# Seminar notes: designing against a mixed surface on molybdopterin synthase

The chemical problem at this site was variety. Our target, the catalytic subunit of a bacterial molybdopterin synthase, offered greasy, aromatic side chains right beside acids and lysines. A binder had to cover the first without stranding charge there, and answer the second with suitable partners. The starting point was a 92-residue minibinder that laid a four-stranded sheet, backed by helices, over this patch.

Each effect was worked out by comparing the interface scores a structure prediction model gave, so structures and outcomes alike were computed, not measured.

Target sequence: MFQITSDPLDPAPLVAAVRRDESGAVALFYGVVRNENMGRGVLYLEYDAYPEMALKKMHEVADEVRAKFPVTGIGIMHRTGRLEIGETSLLVAVSSGHRREAFEACHYAVDRIKQIVPVWKKEVWEDGEEWIEGHVPEVPQARDSGETTDARRS

Starting binder sequence: EEEEEKEEVLKKARKLLEELDVYHDNFEVDLYPTKKGAVHIVLHNSGERVYIFLRLENGKLSLLFRILSEDKELAKEMKEKIEKAYEKIKKQ

Predicted structure:
């Protein structure tokens, strides 16, 4: 189950889609809107994506997970549009025979989603707003590796 | 008014691609205009992928991009060319 939607994300159909009778574990990750980022108070977010490309890259992540881990199912949902504090922007569910593999595969999937799925977000503060990359890789995007940006500003 | 911004941002996106023509010979290009005055652009070949997000919102143009490449020198060159192309289309 792979979706890009403006509707609120519901974990129940995602868990149902990945659960199998042979699955002893389901790991679930919620990417949730926080009220702060980089020392600034966040009022709300807006996400935008190229849906067909985002879905293609989500399937690539799922293929990587199936190749690397003994998973029985994987599903990914991402929300677009305006999200309030506490709402979920990303759901990832992974099922496997045992809990260790479910957690490891889910962690891998989330990291890869953040690396290759093309999602952009607008952060809105009391004193302004700015579009930024929707996911920032935990490894430095490299201060001078070619991605830093005056070009991100209009 | 929103239809005018949608048409204008798409025009700006095509101009950006023209300014990047030296890469076009080696890249496939996908364009996805949104309903709200934004265009997603994907440039890709066997080794590189570039995601570009161009917006015109309340009369203000903005650009974000991400380069997926294992070749750091090529990524630096691509960044510089995208930035230069963007500066040219901003002035128009």
């Amino acid at each position: 189950m792979f979706q890009i939607t403006s509707d609120p994300l519901d974990p129940a159909p995602l868990v149902a889609a990945v659960r199998r009778d042979e699955s002893g574990a389901v790991a679930l990750f919620y990417g949730v809107v926080r009220n702060e980022n980089m020392g600034r108070g966040v009022l709300y977010l807006e996400y935008d994506a190229y849906p067909e490309m985002a879905l293609k890259k989500m399937h690539e992540v799922a293929d990587e997970v199936r190749a690397k881990f003994p998973v029985t199912g994987i599903g990914i949902m991402h929300r677009t549009g305006r999200l309030e504090i506490g709402e979920t922007s990303l759901l990832v569910a992974v099922s496997s025979g045992h809990r260790r593999e479910a957690f490891e595969a889910c962690h891998y999937a989330v990291d890869r989603i953040k690396q290759i799925v093309p999602v952009w977000k607008k952060e809105v503060w009391e004193d302004g707003e700015e579009w930024i990359e929707g996911h920032v890789p935990e490894v430095p995007q490299a201060r001078d590796s070619g991605e830093t940006t005056d070009a991100r500003r209009s | 008014e929103e239809e005018e911004e949608k048409e204008e941002v798409l025009k700006k996106a095509r101009k950006l691609l023209e300014e990047l023509d030296v890469y076009h010979d080696n890249f496939e290009v996908d364009l996805y205009p949104t309903k709200k005055g934004a265009v997603h652009i994907v440039l890709h070949n066997s080794g590189e992928r570039v995601y570009i997000f161009l917006r015109l919102e309340n009369g203000k143009l903005s650009l974000l991009f991400r380069i997926l490449s294992e070749d750091k020198e090529l990524a630096k060159e691509m960044k510089e060319k995208i930035e230069k192309a963007y500066e040219k289309i901003k002035k128009q």

On the target, the nonpolar ground included Met53, Ile116, Pro118, Trp120 and Trp131. The charges around it included Asp48, Lys57, Glu60 and Lys114.

## Round 1: R66M

The first replacement sat on the binder's fourth strand. Arg66 hydrogen-bonded to the target's backbone at Lys114 and Gln115, and lay against Gln115 and Glu133. Binding to the target under R66M was predicted to be preserved, and the incumbent stayed. Met66 lost those hydrogen bonds but lay against the target's Ile116, Trp120 and Glu133; the new nonpolar contact may have offset the loss.

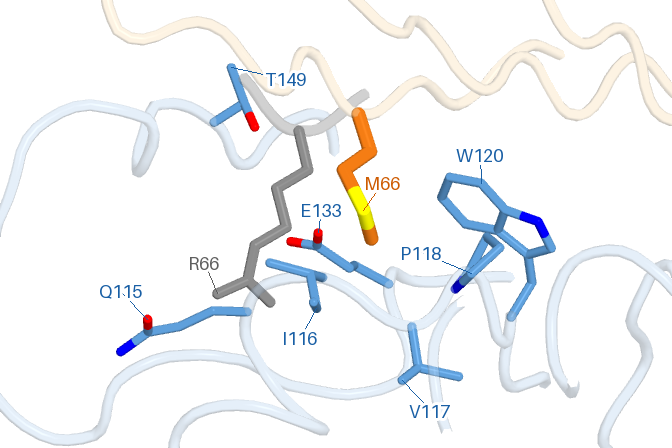
R66M, with the old side chain in gray, the new one in orange and target residues, among them Gln115, Ile116, Trp120 and Glu133, in blue. Throughout, dashed lines are the polar contacts of just the one model drawn; some don't hold up in repeat predictions, and the text doesn't count them.

## Round 2: L54M

Leu54, on the third strand, had no steady contact with the target. Seemingly, the L54M variant's predicted affinity for the target was higher than the incumbent's, so L54M was carried forward. Met54 touched nothing on the target either. Elsewhere, the binder's Tyr51 gained contact with the target's Met53, while His40 lost a hydrogen bond to Asp48. These mixed changes don't explain the gain.

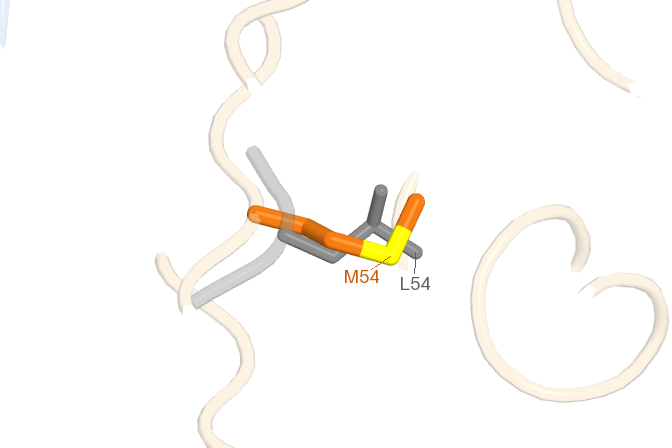
L54M, where no target residue lies close enough to be drawn.

## Round 3: Y51D

Next came Tyr51, on the third strand. Its side chain hydrogen-bonded to the target's backbone at Ile116 and lay against Met53, Pro118 and Trp120. On predicted binding, Y51D versus the incumbent was a large advantage to the incumbent, which stayed. The model gave no reliable placement for Asp51. A small, charged side chain probably suited these nonpolar neighbors poorly.

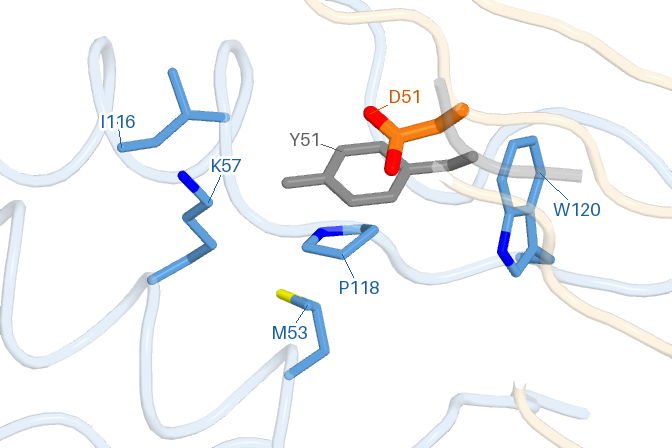
Y51D, shown with the target's Met53, Ile116, Pro118 and Trp120.

## Round 4: H44E, Y51D and E70K

Three replacements went in together. His44, on strand two, had no steady target contact; Tyr51 held the contacts just described; Glu70, in a loop, only grazed the target's Arg143. For the binder carrying all three, association with the target was predicted to be strongly disfavored relative to the incumbent, which stayed. No new contact could be read with confidence. Y51D had done similar harm alone, so it probably weighed heavily here; the other two could not be judged.

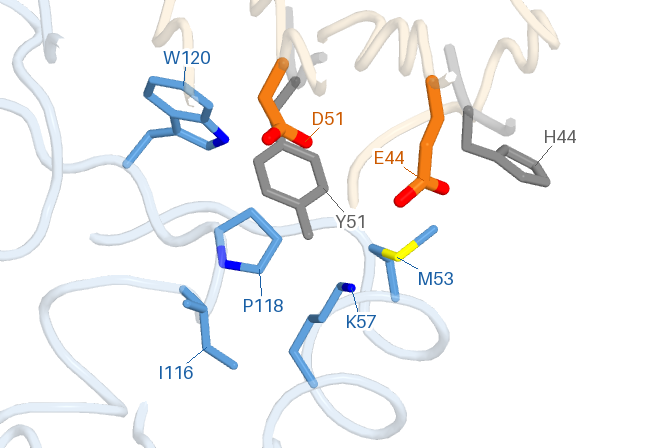
H44E and Y51D, shown with the target's Met53, Lys57, Ile116 and Trp120.

## Round 5: D30F, A38V and H44E

Another trio followed. Asp30, on strand one, lightly touched the target's Tyr50 and Met53; Ala38, on strand two, brushed Asp48; His44 still had no steady contact. Placed in the incumbent, D30F, A38V and H44E together were predicted to shift binding favorably, and all three were carried forward. Phe30 lay firmly against Tyr50 and Met53, Glu44 formed a salt bridge with Lys57, and Val38 still only brushed Asp48. An aromatic ring beside nonpolar surface and an acid facing a lysine are both sensible chemistry, but the round could not divide the credit.

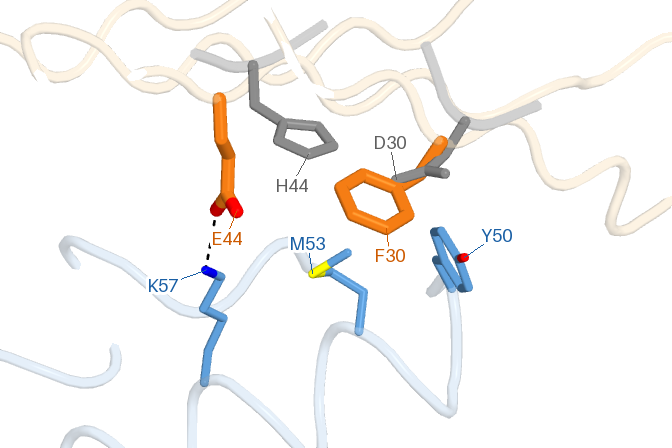
D30F and H44E, shown with the target's Tyr50, Met53 and Lys57.

## Round 6: Y51D

Tyr51 was tested again, now in the new incumbent. It kept its hydrogen bond to the target's backbone at Ile116 and lay against Ile116 and Pro118. Binding to the target under Y51D was predicted to be badly impaired, and the incumbent stayed. Asp51 again had no trustworthy placement. The same mismatch of a small acid with nonpolar surroundings would account for both results.

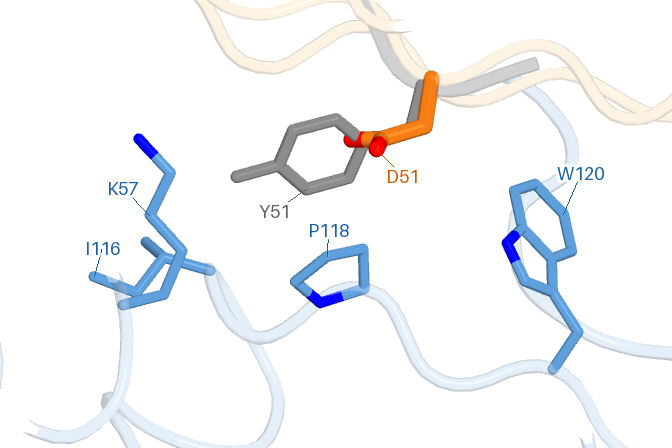
Y51D, laid onto the earlier design's pose, with the target's Lys57, Ile116, Pro118 and Trp120.

## Round 7: L68W

Leu68, on strand four, lay against the target's Ile116. Seemingly, the L68W variant's predicted affinity for the target was far lower than the incumbent's, and the incumbent stayed. Trp68 actually touched more of the target: Arg112, Gln115 and Ile116. The binder's Phe53, however, lost its contact with Asp48 as the pose shifted. The larger side chain may simply have been too bulky here.

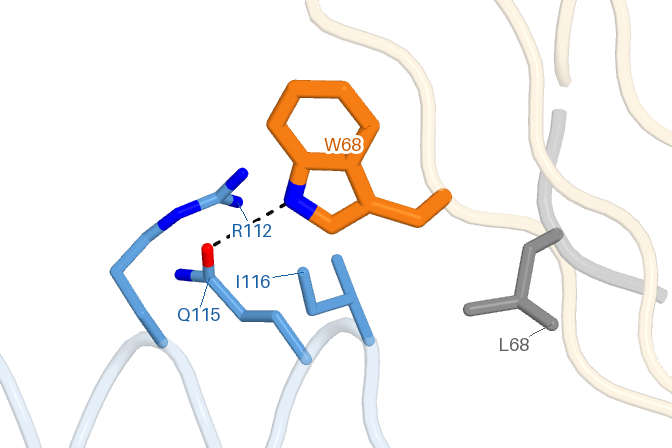
L68W, shown with the target's Arg112, Gln115 and Ile116.

## Round 8: E70K

Glu70, in its loop, had no steady target contact in this incumbent. On predicted binding, E70K versus the incumbent was a tie, so the incumbent stayed. Lys70 came to rest against the target's Glu147. Opposite charges there might have been expected to help, but any benefit was too small to show.

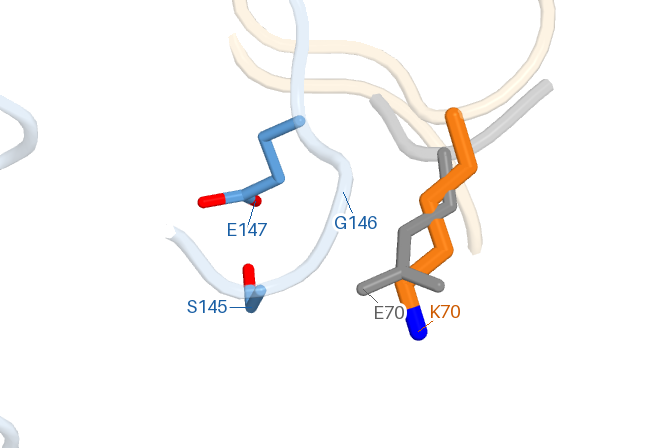
E70K, shown with the target's Ser145, Gly146 and Glu147.

## Round 9: Y32E, Y51D and L68W

This round combined three replacements. Tyr32, on strand one, lay against the target's Tyr50 and Pro51; Tyr51 and Leu68 held their contacts around Ile116. For the binder carrying the trio, association with the target was predicted to be heavily disfavored relative to the incumbent, which stayed. None of the new side chains could be placed with confidence. Y51D and L68W had each been costly alone, so the effect of Y32E stayed hidden.

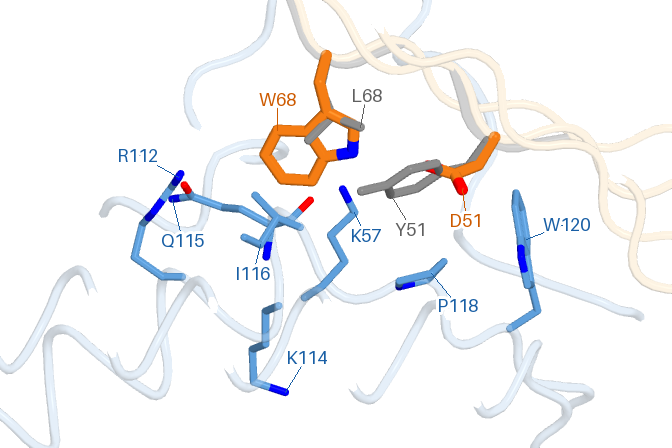
Y51D and L68W, laid onto the earlier design's pose, with the target's Arg112, Gln115, Ile116 and Trp120.

## Round 10: R66N

Arg66 returned, still hydrogen-bonded to the target's backbone at Lys114 and Gln115. Placed in the incumbent, R66N was predicted to shift binding unfavorably, and the incumbent stayed. Asn66 lost both hydrogen bonds and lay against Glu133. Asn is shorter than Arg and, unlike the Met of the first round, offers little nonpolar surface in compensation.

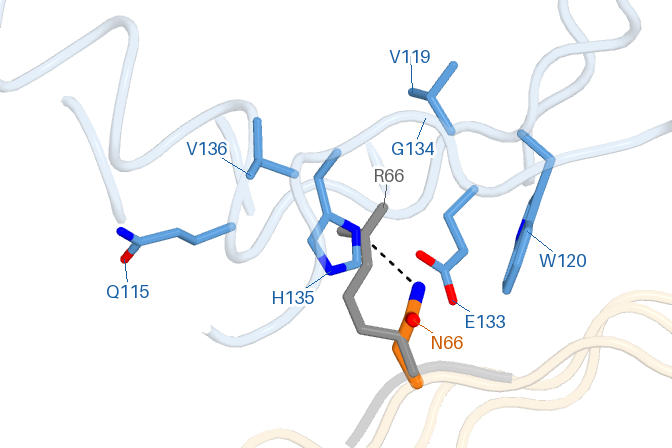
R66N, shown with the target's Gln115, Trp120, Glu133 and His135.

## Round 11: F30Y, T34S and V38A

Three strand positions changed together. Phe30 lay against the target's Tyr50 and Met53, Thr34 touched and hydrogen-bonded to Asp48, and Val38 brushed Asp48. Binding to the target under the trio was predicted to be preserved, and the incumbent stayed. Tyr30 kept both of Phe30's contacts, Ser34 kept the hydrogen bond, and Ala38 still brushed Asp48. Similar chemistry at each position probably explains the result.

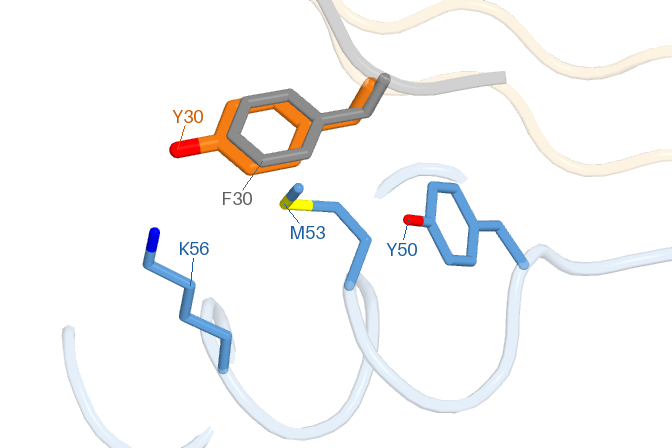
F30Y, shown with the target's Tyr50, Met53 and Lys56.

## Round 12: K79V

Lys79, on the second helix, had no steady target contact. Seemingly, the K79V variant's predicted affinity for the target was the same as the incumbent's, and the incumbent stayed. Val79 made no steady contact either, which fits a position at the margin of the interface.

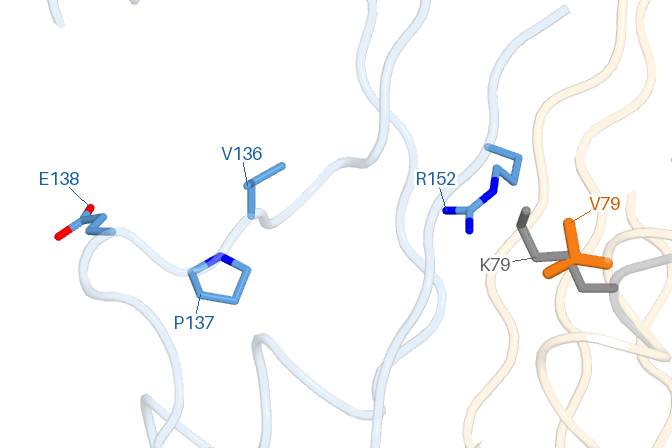
K79V, shown with the target's Val136, Pro137, Glu138 and Arg152.

## Round 13: I52V

Ile52, on strand three, only grazed the target's Trp120. On predicted binding, I52V versus the incumbent was a tie, and the incumbent stayed. Val52 grazed Trp120 in the same way; it is slightly smaller but equally nonpolar, so little had changed.

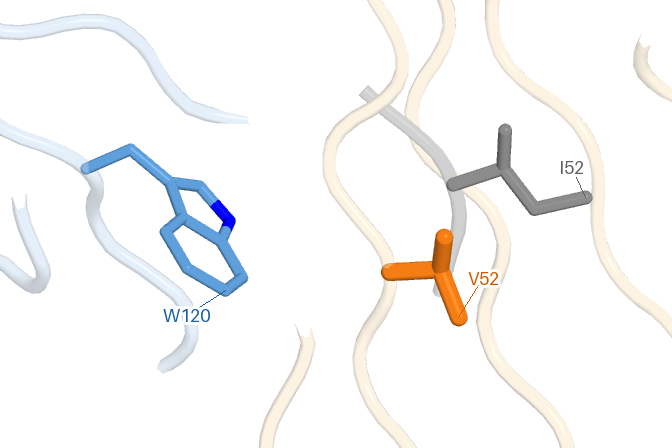
I52V, shown with the target's Trp120.

## Round 14: Y32E, F53S and E70K

Tyr32 lay against the target's Tyr50 and Pro51, Phe53 against Asp48, Trp120 and Trp131, and Glu70 against nothing steady. For the binder carrying all three replacements, association with the target was predicted to be much disfavored relative to the incumbent, which stayed. Glu32 kept only Tyr50, Ser53 kept only Trp120, and Lys70 found no steady contact. Lost aromatic surface is the likely cause, though Y32E and F53S were not separated.

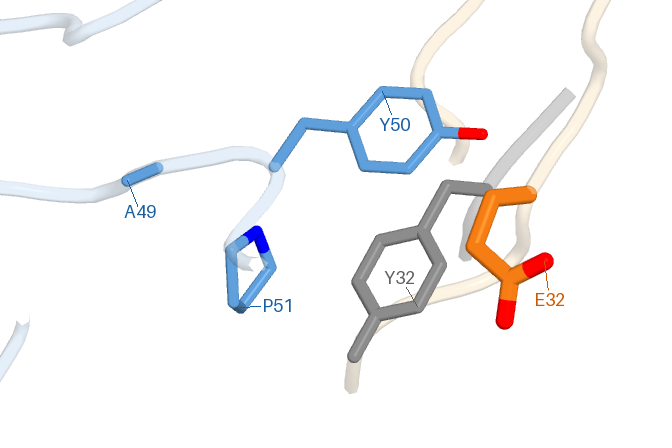
Y32E, shown with the target's Ala49, Tyr50 and Pro51.

## Round 15: I52F, F53L and L64V

The last trio sat on strands three and four. Ile52 grazed the target's Trp120, Phe53 lay against Asp48, Trp120 and Trp131, and Leu64 against both tryptophans. Placed in the incumbent, the trio was predicted to shift binding strongly in the unfavorable direction, and the incumbent stayed. No replacement had a dependable placement. Altered side-chain sizes beside the tryptophans may have mattered, but the round could not say which one.

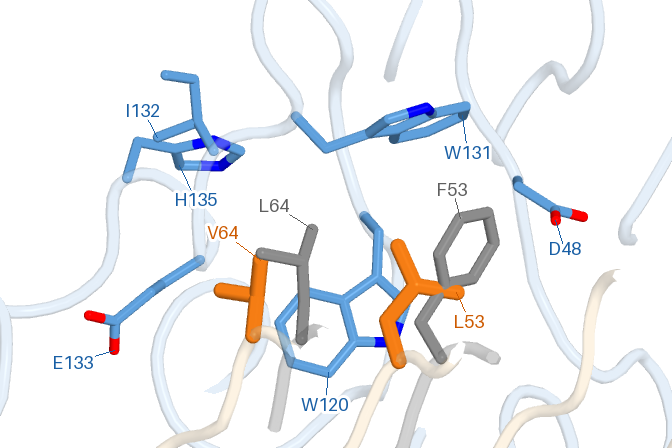
F53L and L64V, shown with the target's Asp48, Trp120, Trp131 and Ile132.

## The design left standing

The overall best was the incumbent from the fifth round, carrying D30F, A38V, H44E and L54M. Its predicted binding was far better than the starting design's.

Final binder sequence: EEEEEKEEVLKKARKLLEELDVYHDNFEVFLYPTKKGVVHIVLENSGERVYIFMRLENGKLSLLFRILSEDKELAKEMKEKIEKAYEKIKKQ

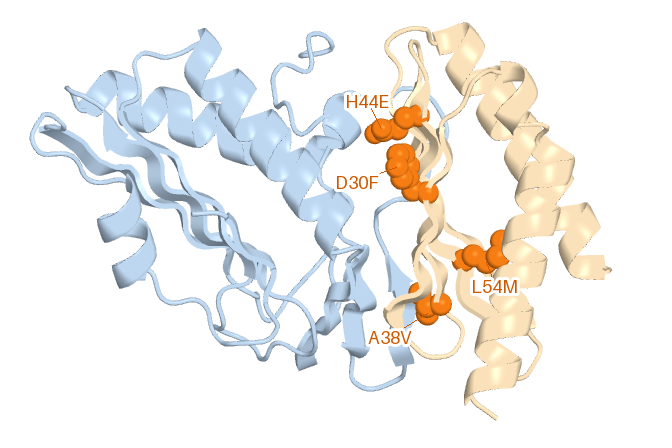
The whole final complex, with the target in pale blue, the binder in pale orange and the side chains that differ from the start as orange spheres.

## What this target wants from a binder

The predictions favor an aromatic, hydrogen-bonding side chain at position 51, beside the target's Ile116 and Pro118. Tyr served there, and Asp was costly in both backgrounds where it was tested alone. At 68, against Ile116, they favor Leu over bulky Trp.

At 66 they favor a side chain with reach. Arg hydrogen-bonded to the target's backbone, Met held level in the starting design, and Asn fell short in the later one.

Phe or Tyr at 30, near Tyr50 and Met53, and Glu at 44, facing Lys57, both look favorable, although neither was tested alone. Tyr32, Phe53 and Leu64 appear worth keeping for their aromatic and nonpolar contacts; their replacements failed only in combinations, so that advice is tentative. Met at 54 was favored for reasons the contacts don't reveal.

Positions 52, 70 and 79 tolerated the single replacements I52V, E70K and K79V. What the predictions advise against is an acid at 51, excess bulk at 68, and, more tentatively, giving up aromatic surface near Trp120 and Trp131.